The target is a DUF3630 domain-containing protein from Alteromonadales.

Target sequence: MFGTSTVLLGSETDDKLFEALKIVLASFGATVKEKNYNVVGSQEISVWEANINSKKIKIYSETYEGLSIKGSTELVNKIQAKVAEQVAI

Starting nanobody, numbered sequentially along the chain: QVQLVESGGGLVQPGGSLRLSCAASGFIISDYVISWVRQAPGEGFEWVSSILPNGGTVDGDSAKGRFTTSRDDAKNTLYLQMSNLQPEDTGVYYCATWDVAFIDFGFDSWGQGTQVTVSS

Predicted complex (target, then binder):
Amino acid sequence: MFGTSTVLLGSETDDKLFEALKIVLASFGATVKEKNYNVVGSQEISVWEANINSKKIKIYSETYEGLSIKGSTELVNKIQAKVAEQVAI
Amino acid sequence: QVQLVESGGGLVQPGGSLRLSCAASGFIISDYVISWVRQAPGEGFEWVSSILPNGGTVDGDSAKGRFTTSRDDAKNTLYLQMSNLQPEDTGVYYCATWDVAFIDFGFDSWGQGTQVTVSS
């Protein structure tokens, strides 16, 4: 039984990666809203939530931890693959 | 002025086929992610499929195996070929664009829609 997974996409400072993620999320029909922004010590932590036909994906950008996505394992794996394709362009 | 005009809807029997068109003007369709979205009576919007600038497509669960999204860049037009239509596919079909300049986004522009009714 597959549940939820967190997938690290890459560095939180990789602008090309972040742009690719936005395009891919749009291509999955996502609406994306900011959920949280915090500074904890020297770390900035941003959280967004994407909604794709009622399926939720959390997007994390965290200093020293990177850019990651969390959601159903199948969906996050598909997004990760498409992001890799988009970056290669 | 950006415009999107959907057409090709109609009444079909279960198992039938339709080809929807979305004519775009005021922008170059191949520069954007463009999507098909539908709304059944009394329900919210459901994303159906998308095409990326590079021509790759992404299909939602409702479209997989039955619908094909394509684009004719010379005509600046998006298409949705639908097959094996069922009553639950009934609704208004829209094409819509995305503006991803910021991470907080949703559908940006869309047309007036075209009605698809699947009924015996």

All structures and effects on binding described here are computed, not measured.

## Trial 1: Position 58

What does the binder substitution p.Val58Asp in CDR2 do to the starting design, the first reference?

Result: Predicted affinity is lower, so Val58 stays. Aspartate keeps valine's contacts with target Ser27 and Phe28, adding a hydrogen bond to Ser27 and a salt bridge to target Lys82. These bonds may not repay the cost of stripping water from a charged group.

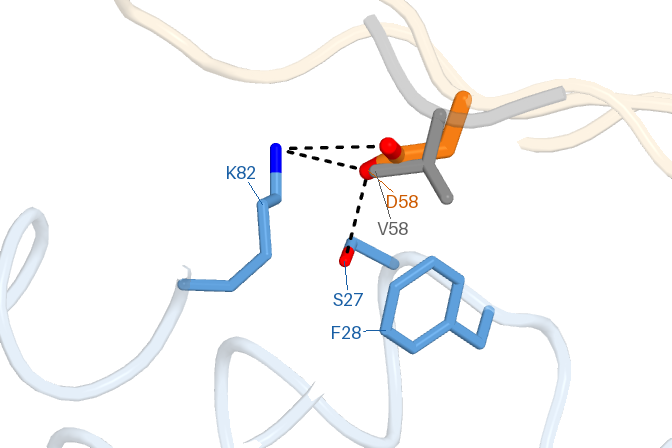
Binder p.Val58Asp, with the old side chain gray, the new one orange, and target Ser27, Phe28 and Lys82 blue. Throughout, dashed lines are the polar contacts of just the one model drawn; the text follows the consensus of the predictions, so the two can differ.

## Trial 2: Positions 58 and 106

How does the binder fare with p.Val58Tyr/p.Gly106Lys, in CDR2 and CDR3?

Result: Computed binding goes down sharply, and the pair is dropped. In the reference, Val58 rests against target Ser27 and Phe28, while Gly106 grazes target Thr31. The variant cannot be placed reliably. Either larger residue might crowd the interface.

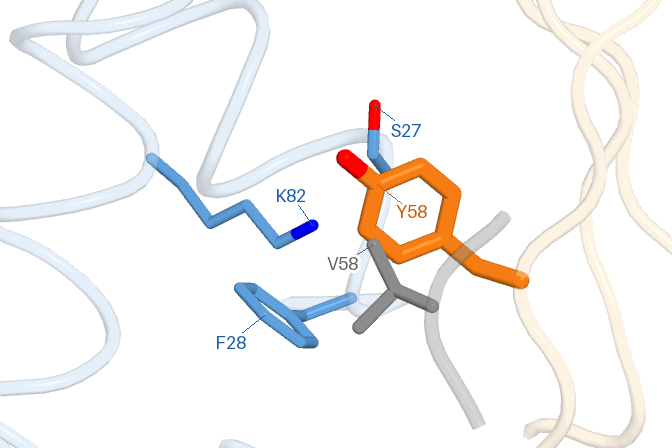
Binder p.Val58Tyr with target Ser27, Phe28 and Lys82.

## Trial 3: Positions 98 and 107

What follows when p.Trp98Ile/p.Phe107Leu makes two aromatic CDR3 residues aliphatic?

Result: The pair is expected to reduce affinity greatly and is not kept. Binder Trp98 covers target Ala26, Gly29 and Ala30, and binder Phe107 just reaches that glycine. With no dependable structure for the variant, the contacts cannot explain the loss.

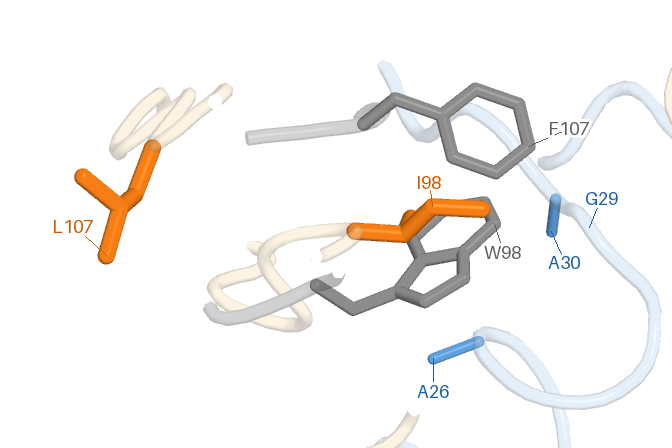
Binder p.Trp98Ile/p.Phe107Leu with target Ala26, Gly29 and Ala30.

## Trial 4: Position 102

How does p.Phe102Pro in CDR3 affect the complex?

Result: It is predicted to destabilize the complex, so Phe102 remains. Both residues make only glancing contact with target Lys22, but in the variant binder Phe105 loses contact with target Leu25. Proline restricts the backbone and may alter how the rest of the loop sits.

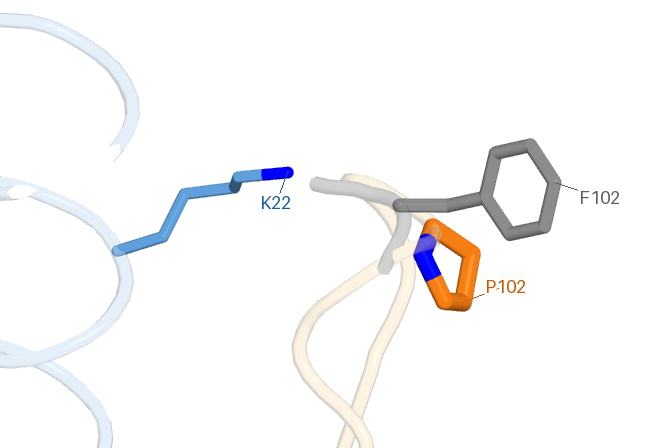
Binder p.Phe102Pro beside target Lys22.

## Trial 5: Position 100

What comes of lengthening a CDR3 side chain by one carbon with p.Val100Ile?

Result: Predicted affinity is higher, and this variant becomes the reference. Like valine, isoleucine lies against target Lys22 and hydrogen-bonds to it through the binder backbone. It also reaches target Ile23, and this added hydrophobic contact plausibly explains the gain.

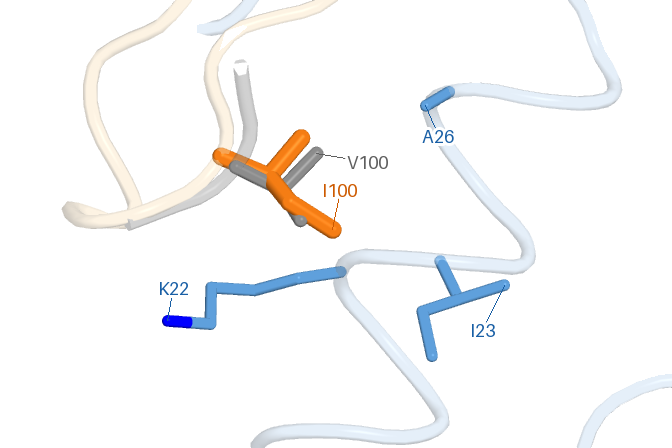
Binder p.Val100Ile with target Lys22, Ile23 and Ala26.

## Trial 6: Position 58

With Ile100 in place, what does p.Val58Asp do in CDR2?

Result: Computed binding goes down, and Val58 is retained. Aspartate again forms a hydrogen bond to target Ser27 and a salt bridge to target Lys82, while binder Trp47 loses contact with target Ile52. A nonpolar side chain seems the better neighbor for target Phe28.

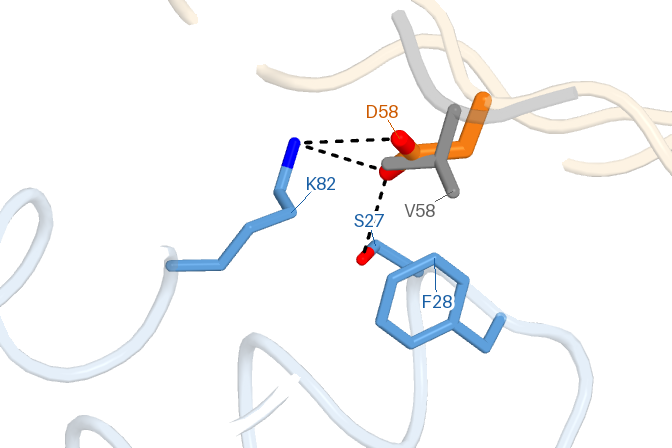
Binder p.Val58Asp with target Ser27, Phe28 and Lys82.

## Trial 7: Positions 98 and 101

How does the interface respond to p.Trp98Met/p.Ala101Thr in CDR3?

Result: The modelled interface improves, and both substitutions join Ile100 in the reference. Methionine keeps tryptophan's contacts with target Ala26 and Gly29 but gives up Ala30. Threonine preserves alanine's backbone hydrogen bond to target Lys22, and binder Phe107 now settles against target Gly29. The loop may fit more snugly, though neither substitution can be credited alone.

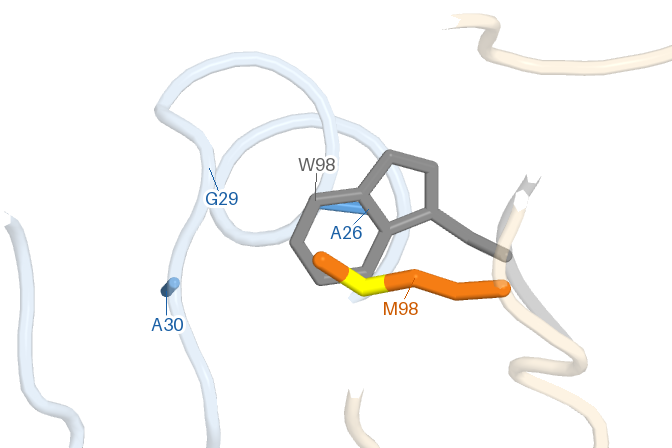
Binder p.Trp98Met with target Ala26, Gly29 and Ala30.

## Trial 8: Position 100

What happens when p.Ile100Tyr puts an aromatic ring at this CDR3 position?

Result: The substitution is expected to enhance affinity, and Tyr100 enters the reference. Tyrosine gives up isoleucine's packing and backbone hydrogen bond with target Lys22, keeps target Ile23 and adds target Ala26. Covering this nonpolar patch of helix with a broad ring may outweigh what is lost.

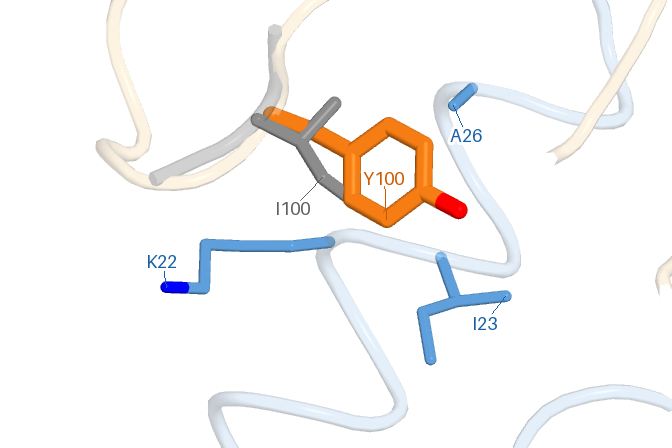
Binder p.Ile100Tyr with target Lys22, Ile23 and Ala26.

## Trial 9: Positions 101 and 104

What is the effect of p.Thr101Val/p.Asp104Tyr in CDR3?

Result: Predicted affinity is far lower, and the reference stands. Binder Thr101 bonds through its backbone to target Lys22. Binder Asp104 hydrogen-bonds to target Trp48 and the backbone of target Glu34, despite that glutamate's like charge. Tyrosine could disrupt these bonds, but the variant's placement is uncertain and valine may share the blame.

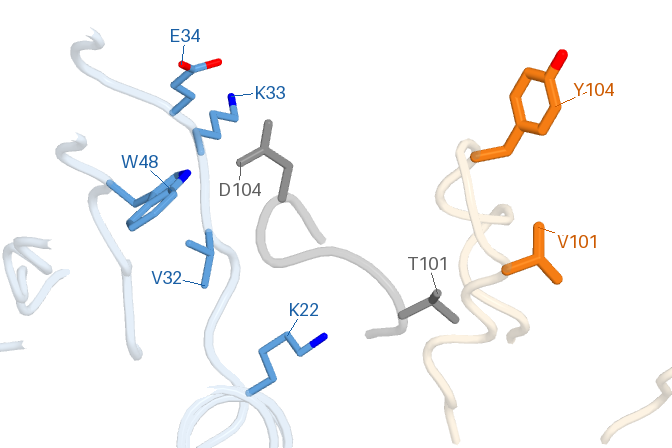
Binder p.Thr101Val/p.Asp104Tyr laid onto the reference pose, with target Lys22, Glu34 and Trp48.

## Trial 10: Position 52

How does a positive charge in CDR2, from p.Leu52Lys, affect the design?

Result: The modelled interface deteriorates severely, so Leu52 stays. Leucine leans on target Ser27, whereas the lysine variant has no trustworthy binding geometry. Burying a charge against the helix, with target Lys82 in the vicinity, is a possible cause.

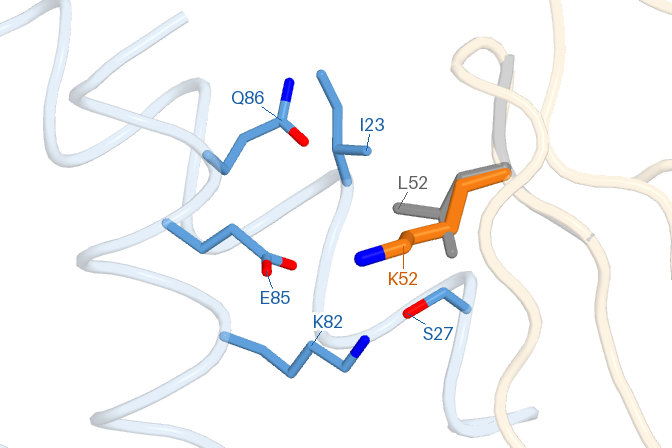
Binder p.Leu52Lys laid onto the reference pose, with target Ser27, Lys82, Glu85 and Gln86.

## Trial 11: Position 102

What does p.Phe102Pro do now that CDR3 carries Met98, Tyr100 and Thr101?

Result: It is predicted to destabilize the complex strongly and is discarded. Contact with target Lys22 remains marginal. Binder Asp104 loses its hydrogen bond to target Trp48 and meets target Lys33, binder Met98 reaches target Ala30, and the backbone of binder Tyr100 bonds to target Lys22. These scattered shifts suggest a reshaped loop, without clearly explaining so large a loss.

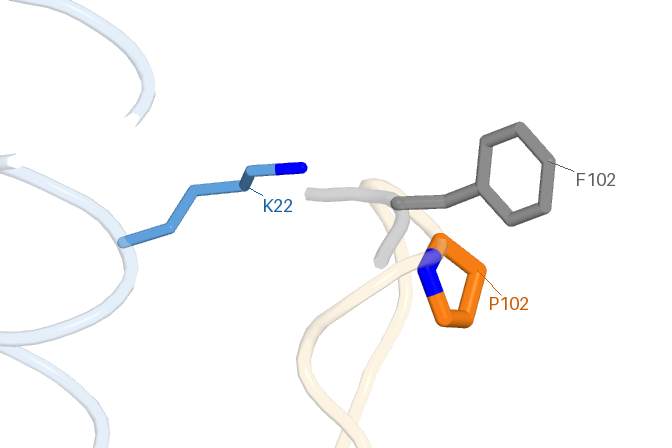
Binder p.Phe102Pro beside target Lys22.

## Trial 12: Positions 102 and 105

How does the CDR3 combination p.Phe102Pro/p.Phe105Val compare with the reference?

Result: Computed binding goes down steeply, and neither substitution is kept. Val105 holds phenylalanine's backbone pairing with target Val32 but falls short of target Leu25. Backbone bonding to target Lys22 passes from binder Thr101 to Tyr100 and Pro102, and binder Ile103 loses target Lys22 and Val32. Proline alone is already very costly, so valine's share is unclear.

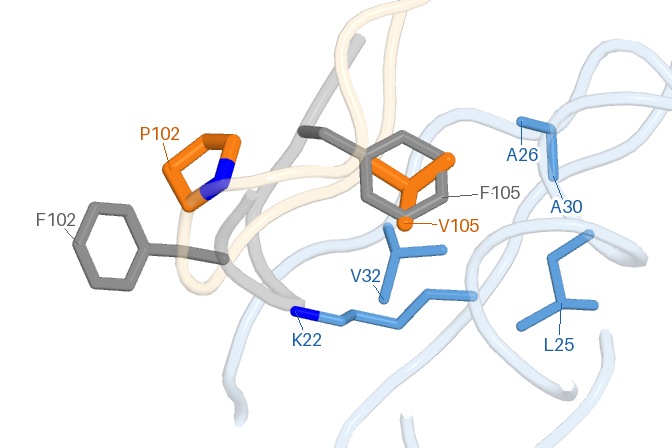
Binder p.Phe102Pro/p.Phe105Val with target Lys22, Leu25, Ala26 and Val32.

## Trial 13: Position 98

What comes of shortening a CDR3 side chain with p.Met98Val?

Result: Predicted affinity is about the same, and the reference keeps Met98. Valine still touches target Ala26 but not Gly29, while binder Tyr100 gains contact with target Lys22. Methionine's extra reach appears dispensable, or is offset by that gain.

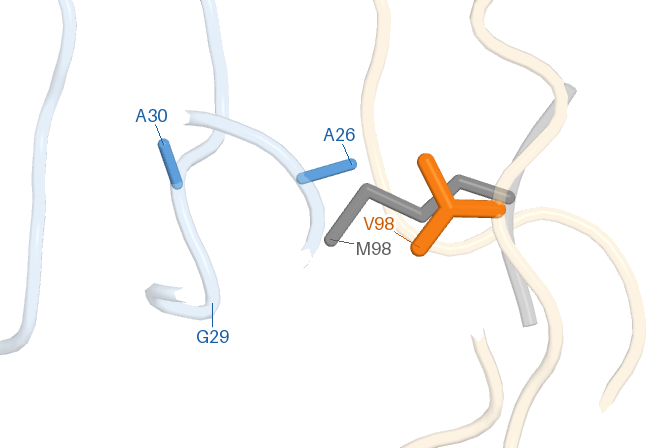
Binder p.Met98Val with target Ala26, Gly29 and Ala30.

## Trial 14: Positions 58 and 105

How does the design fare with p.Val58Asp/p.Phe105Val, spanning CDR2 and CDR3?

Result: The pair is expected to reduce affinity substantially and is set aside. Asp58 again bonds to target Ser27 and Lys82, and Val105 again misses target Leu25. Among other shifts, binder Thr101 loses its bond to target Lys22 and binder Ile103 parts from target Val32. The drop exceeds that of aspartate alone in earlier references, suggesting that losing the ring contributes.

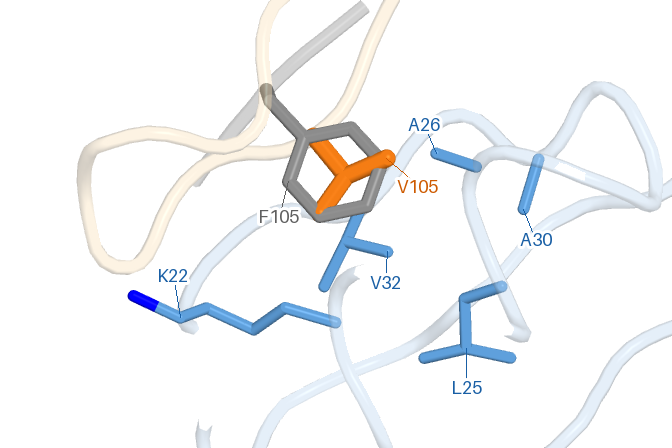
Binder p.Phe105Val with target Lys22, Leu25, Ala26 and Val32.

## Trial 15: Position 33

What does p.Val33His do in CDR1?

Result: The modelled interface deteriorates badly, so Val33 remains. Valine fits against Ala26 and Ser27 of the target helix. Histidine may be too bulky or too polar for that space, although no reliable arrangement of the variant is available to show it.

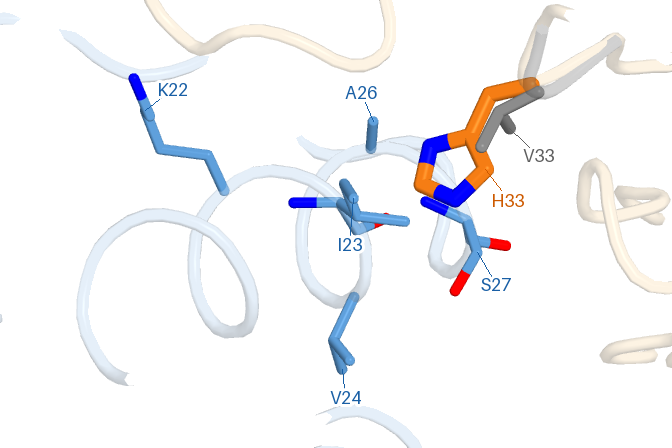
Binder p.Val33His laid onto the reference pose, with target Ile23, Ala26 and Ser27.

## Trial 16: Position 105

What follows when p.Phe105Glu exchanges a CDR3 ring for an acid?

Result: Predicted affinity is much lower, and Phe105 is retained. The ring nestles among target Lys22, Leu25, Ala26 and Val32. Glutamate's contacts cannot be assigned with confidence, but a carboxylate probably suits this largely hydrophobic site poorly, even with a lysine nearby.

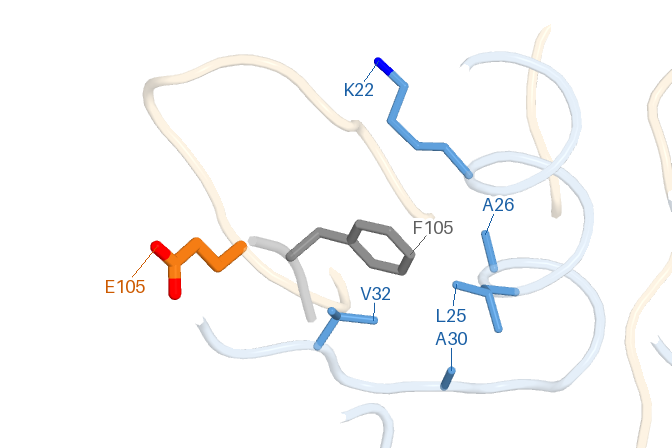
Binder p.Phe105Glu laid onto the reference pose, with target Lys22, Leu25, Ala26 and Val32.

## Trial 17: Position 100

How does the complex respond to p.Tyr100Lys in CDR3?

Result: Lysine is predicted to destabilize the complex greatly, so Tyr100 stays. Tyrosine covers target Ile23 and Ala26, while the variant finds no convincing fit. Unlike valine, isoleucine and tyrosine, lysine brings a charge to this nonpolar patch, and it may also repel target Lys22.

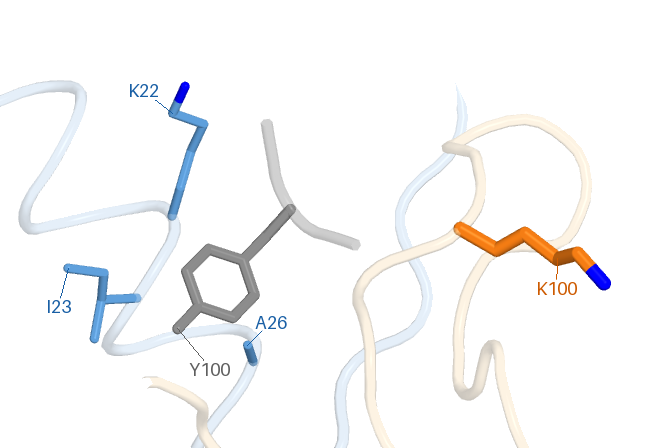
Binder p.Tyr100Lys laid onto the reference pose, with target Lys22, Ile23 and Ala26.

## Trial 18: Position 33

What is the effect of a small polar residue in CDR1, from p.Val33Ser?

Result: Computed binding goes down heavily, leaving the reference unchanged. The variant's structure is too uncertain to read, but serine offers less nonpolar surface than valine to target Ala26 and Ser27. Together with histidine, this suggests that the position needs hydrophobic character.

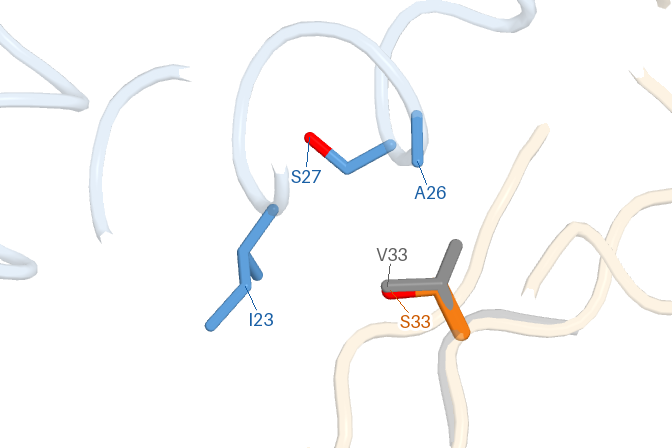
Binder p.Val33Ser laid onto the reference pose, with target Ile23, Ala26 and Ser27.

## Trial 19: Positions 33 and 98

What happens when p.Val33Ile/p.Met98Ala enlarges a CDR1 side chain and trims one in CDR3?

Result: Computed binding is essentially unchanged, and the pair is not adopted. Ile33 adds target Ile23 to valine's contacts, whereas Ala98 loses methionine's hold on target Ala26 and Gly29. Target Lys22 gains contact with binder Tyr100 and loses it with binder Phe105. The substitutions may offset each other, or each may matter little.

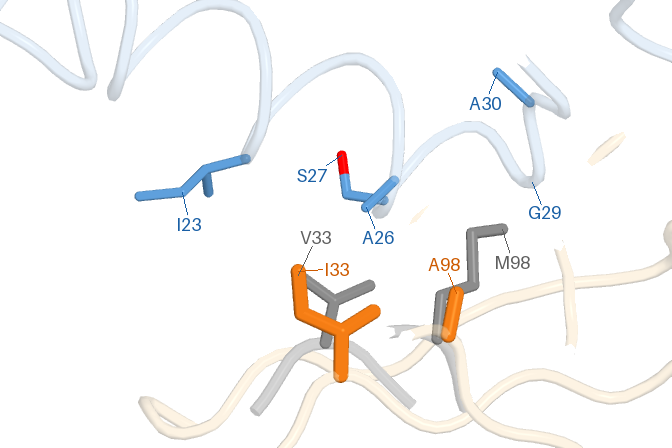
Binder p.Val33Ile/p.Met98Ala with target Ile23, Ala26, Ser27 and Gly29.

## The final design

The best design overall is the reference from trial 8, which carries p.Trp98Met/p.Val100Tyr/p.Ala101Thr. Its predicted affinity is far higher than that of the starting nanobody, and its interface is modelled with confidence.

Final sequence: QVQLVESGGGLVQPGGSLRLSCAASGFIISDYVISWVRQAPGEGFEWVSSILPNGGTVDGDSAKGRFTTSRDDAKNTLYLQMSNLQPEDTGVYYCATMDYTFIDFGFDSWGQGTQVTVSS

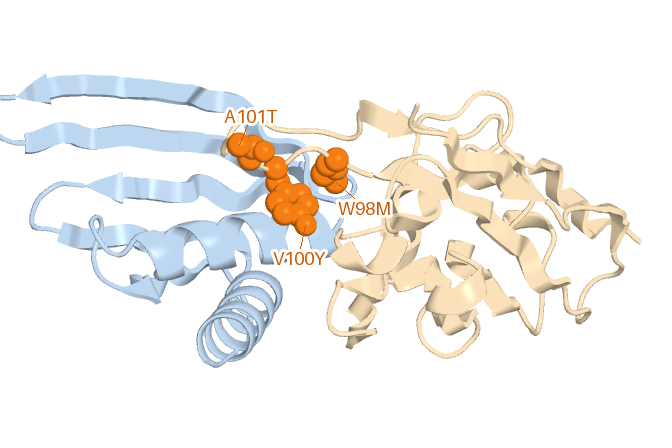
The final complex, with the target pale blue, the binder pale orange and the side chains that differ from the start as orange spheres.

## What the predictions favor

The predictions favor a binder that covers the target surface from Lys22 to Phe28 with uncharged, mostly hydrophobic side chains. At binder position 100, tyrosine is preferred to isoleucine, and isoleucine to valine. Position 105 favors phenylalanine, which reaches target Leu25 while its backbone pairs with target Val32. Aliphatic residues suit binder positions 33, 52 and 58, around target Ser27. Position 98 is more forgiving, with valine serving about as well as methionine.

Around this core, the favored design keeps hydrogen bonds from binder Thr101 to target Lys22 and from binder Asp104 to target Glu34 and Trp48. Binder Trp47 and Ile103 add packing, and binder Asp61 forms a salt bridge with target Lys55, though no trial varies these three.

The predictions argue against new charges at binder positions 52, 58, 100 and 105, even where a salt bridge forms. They also disfavor polar residues at position 33 and proline at position 102, where the shape of the loop seems to matter more than direct contact.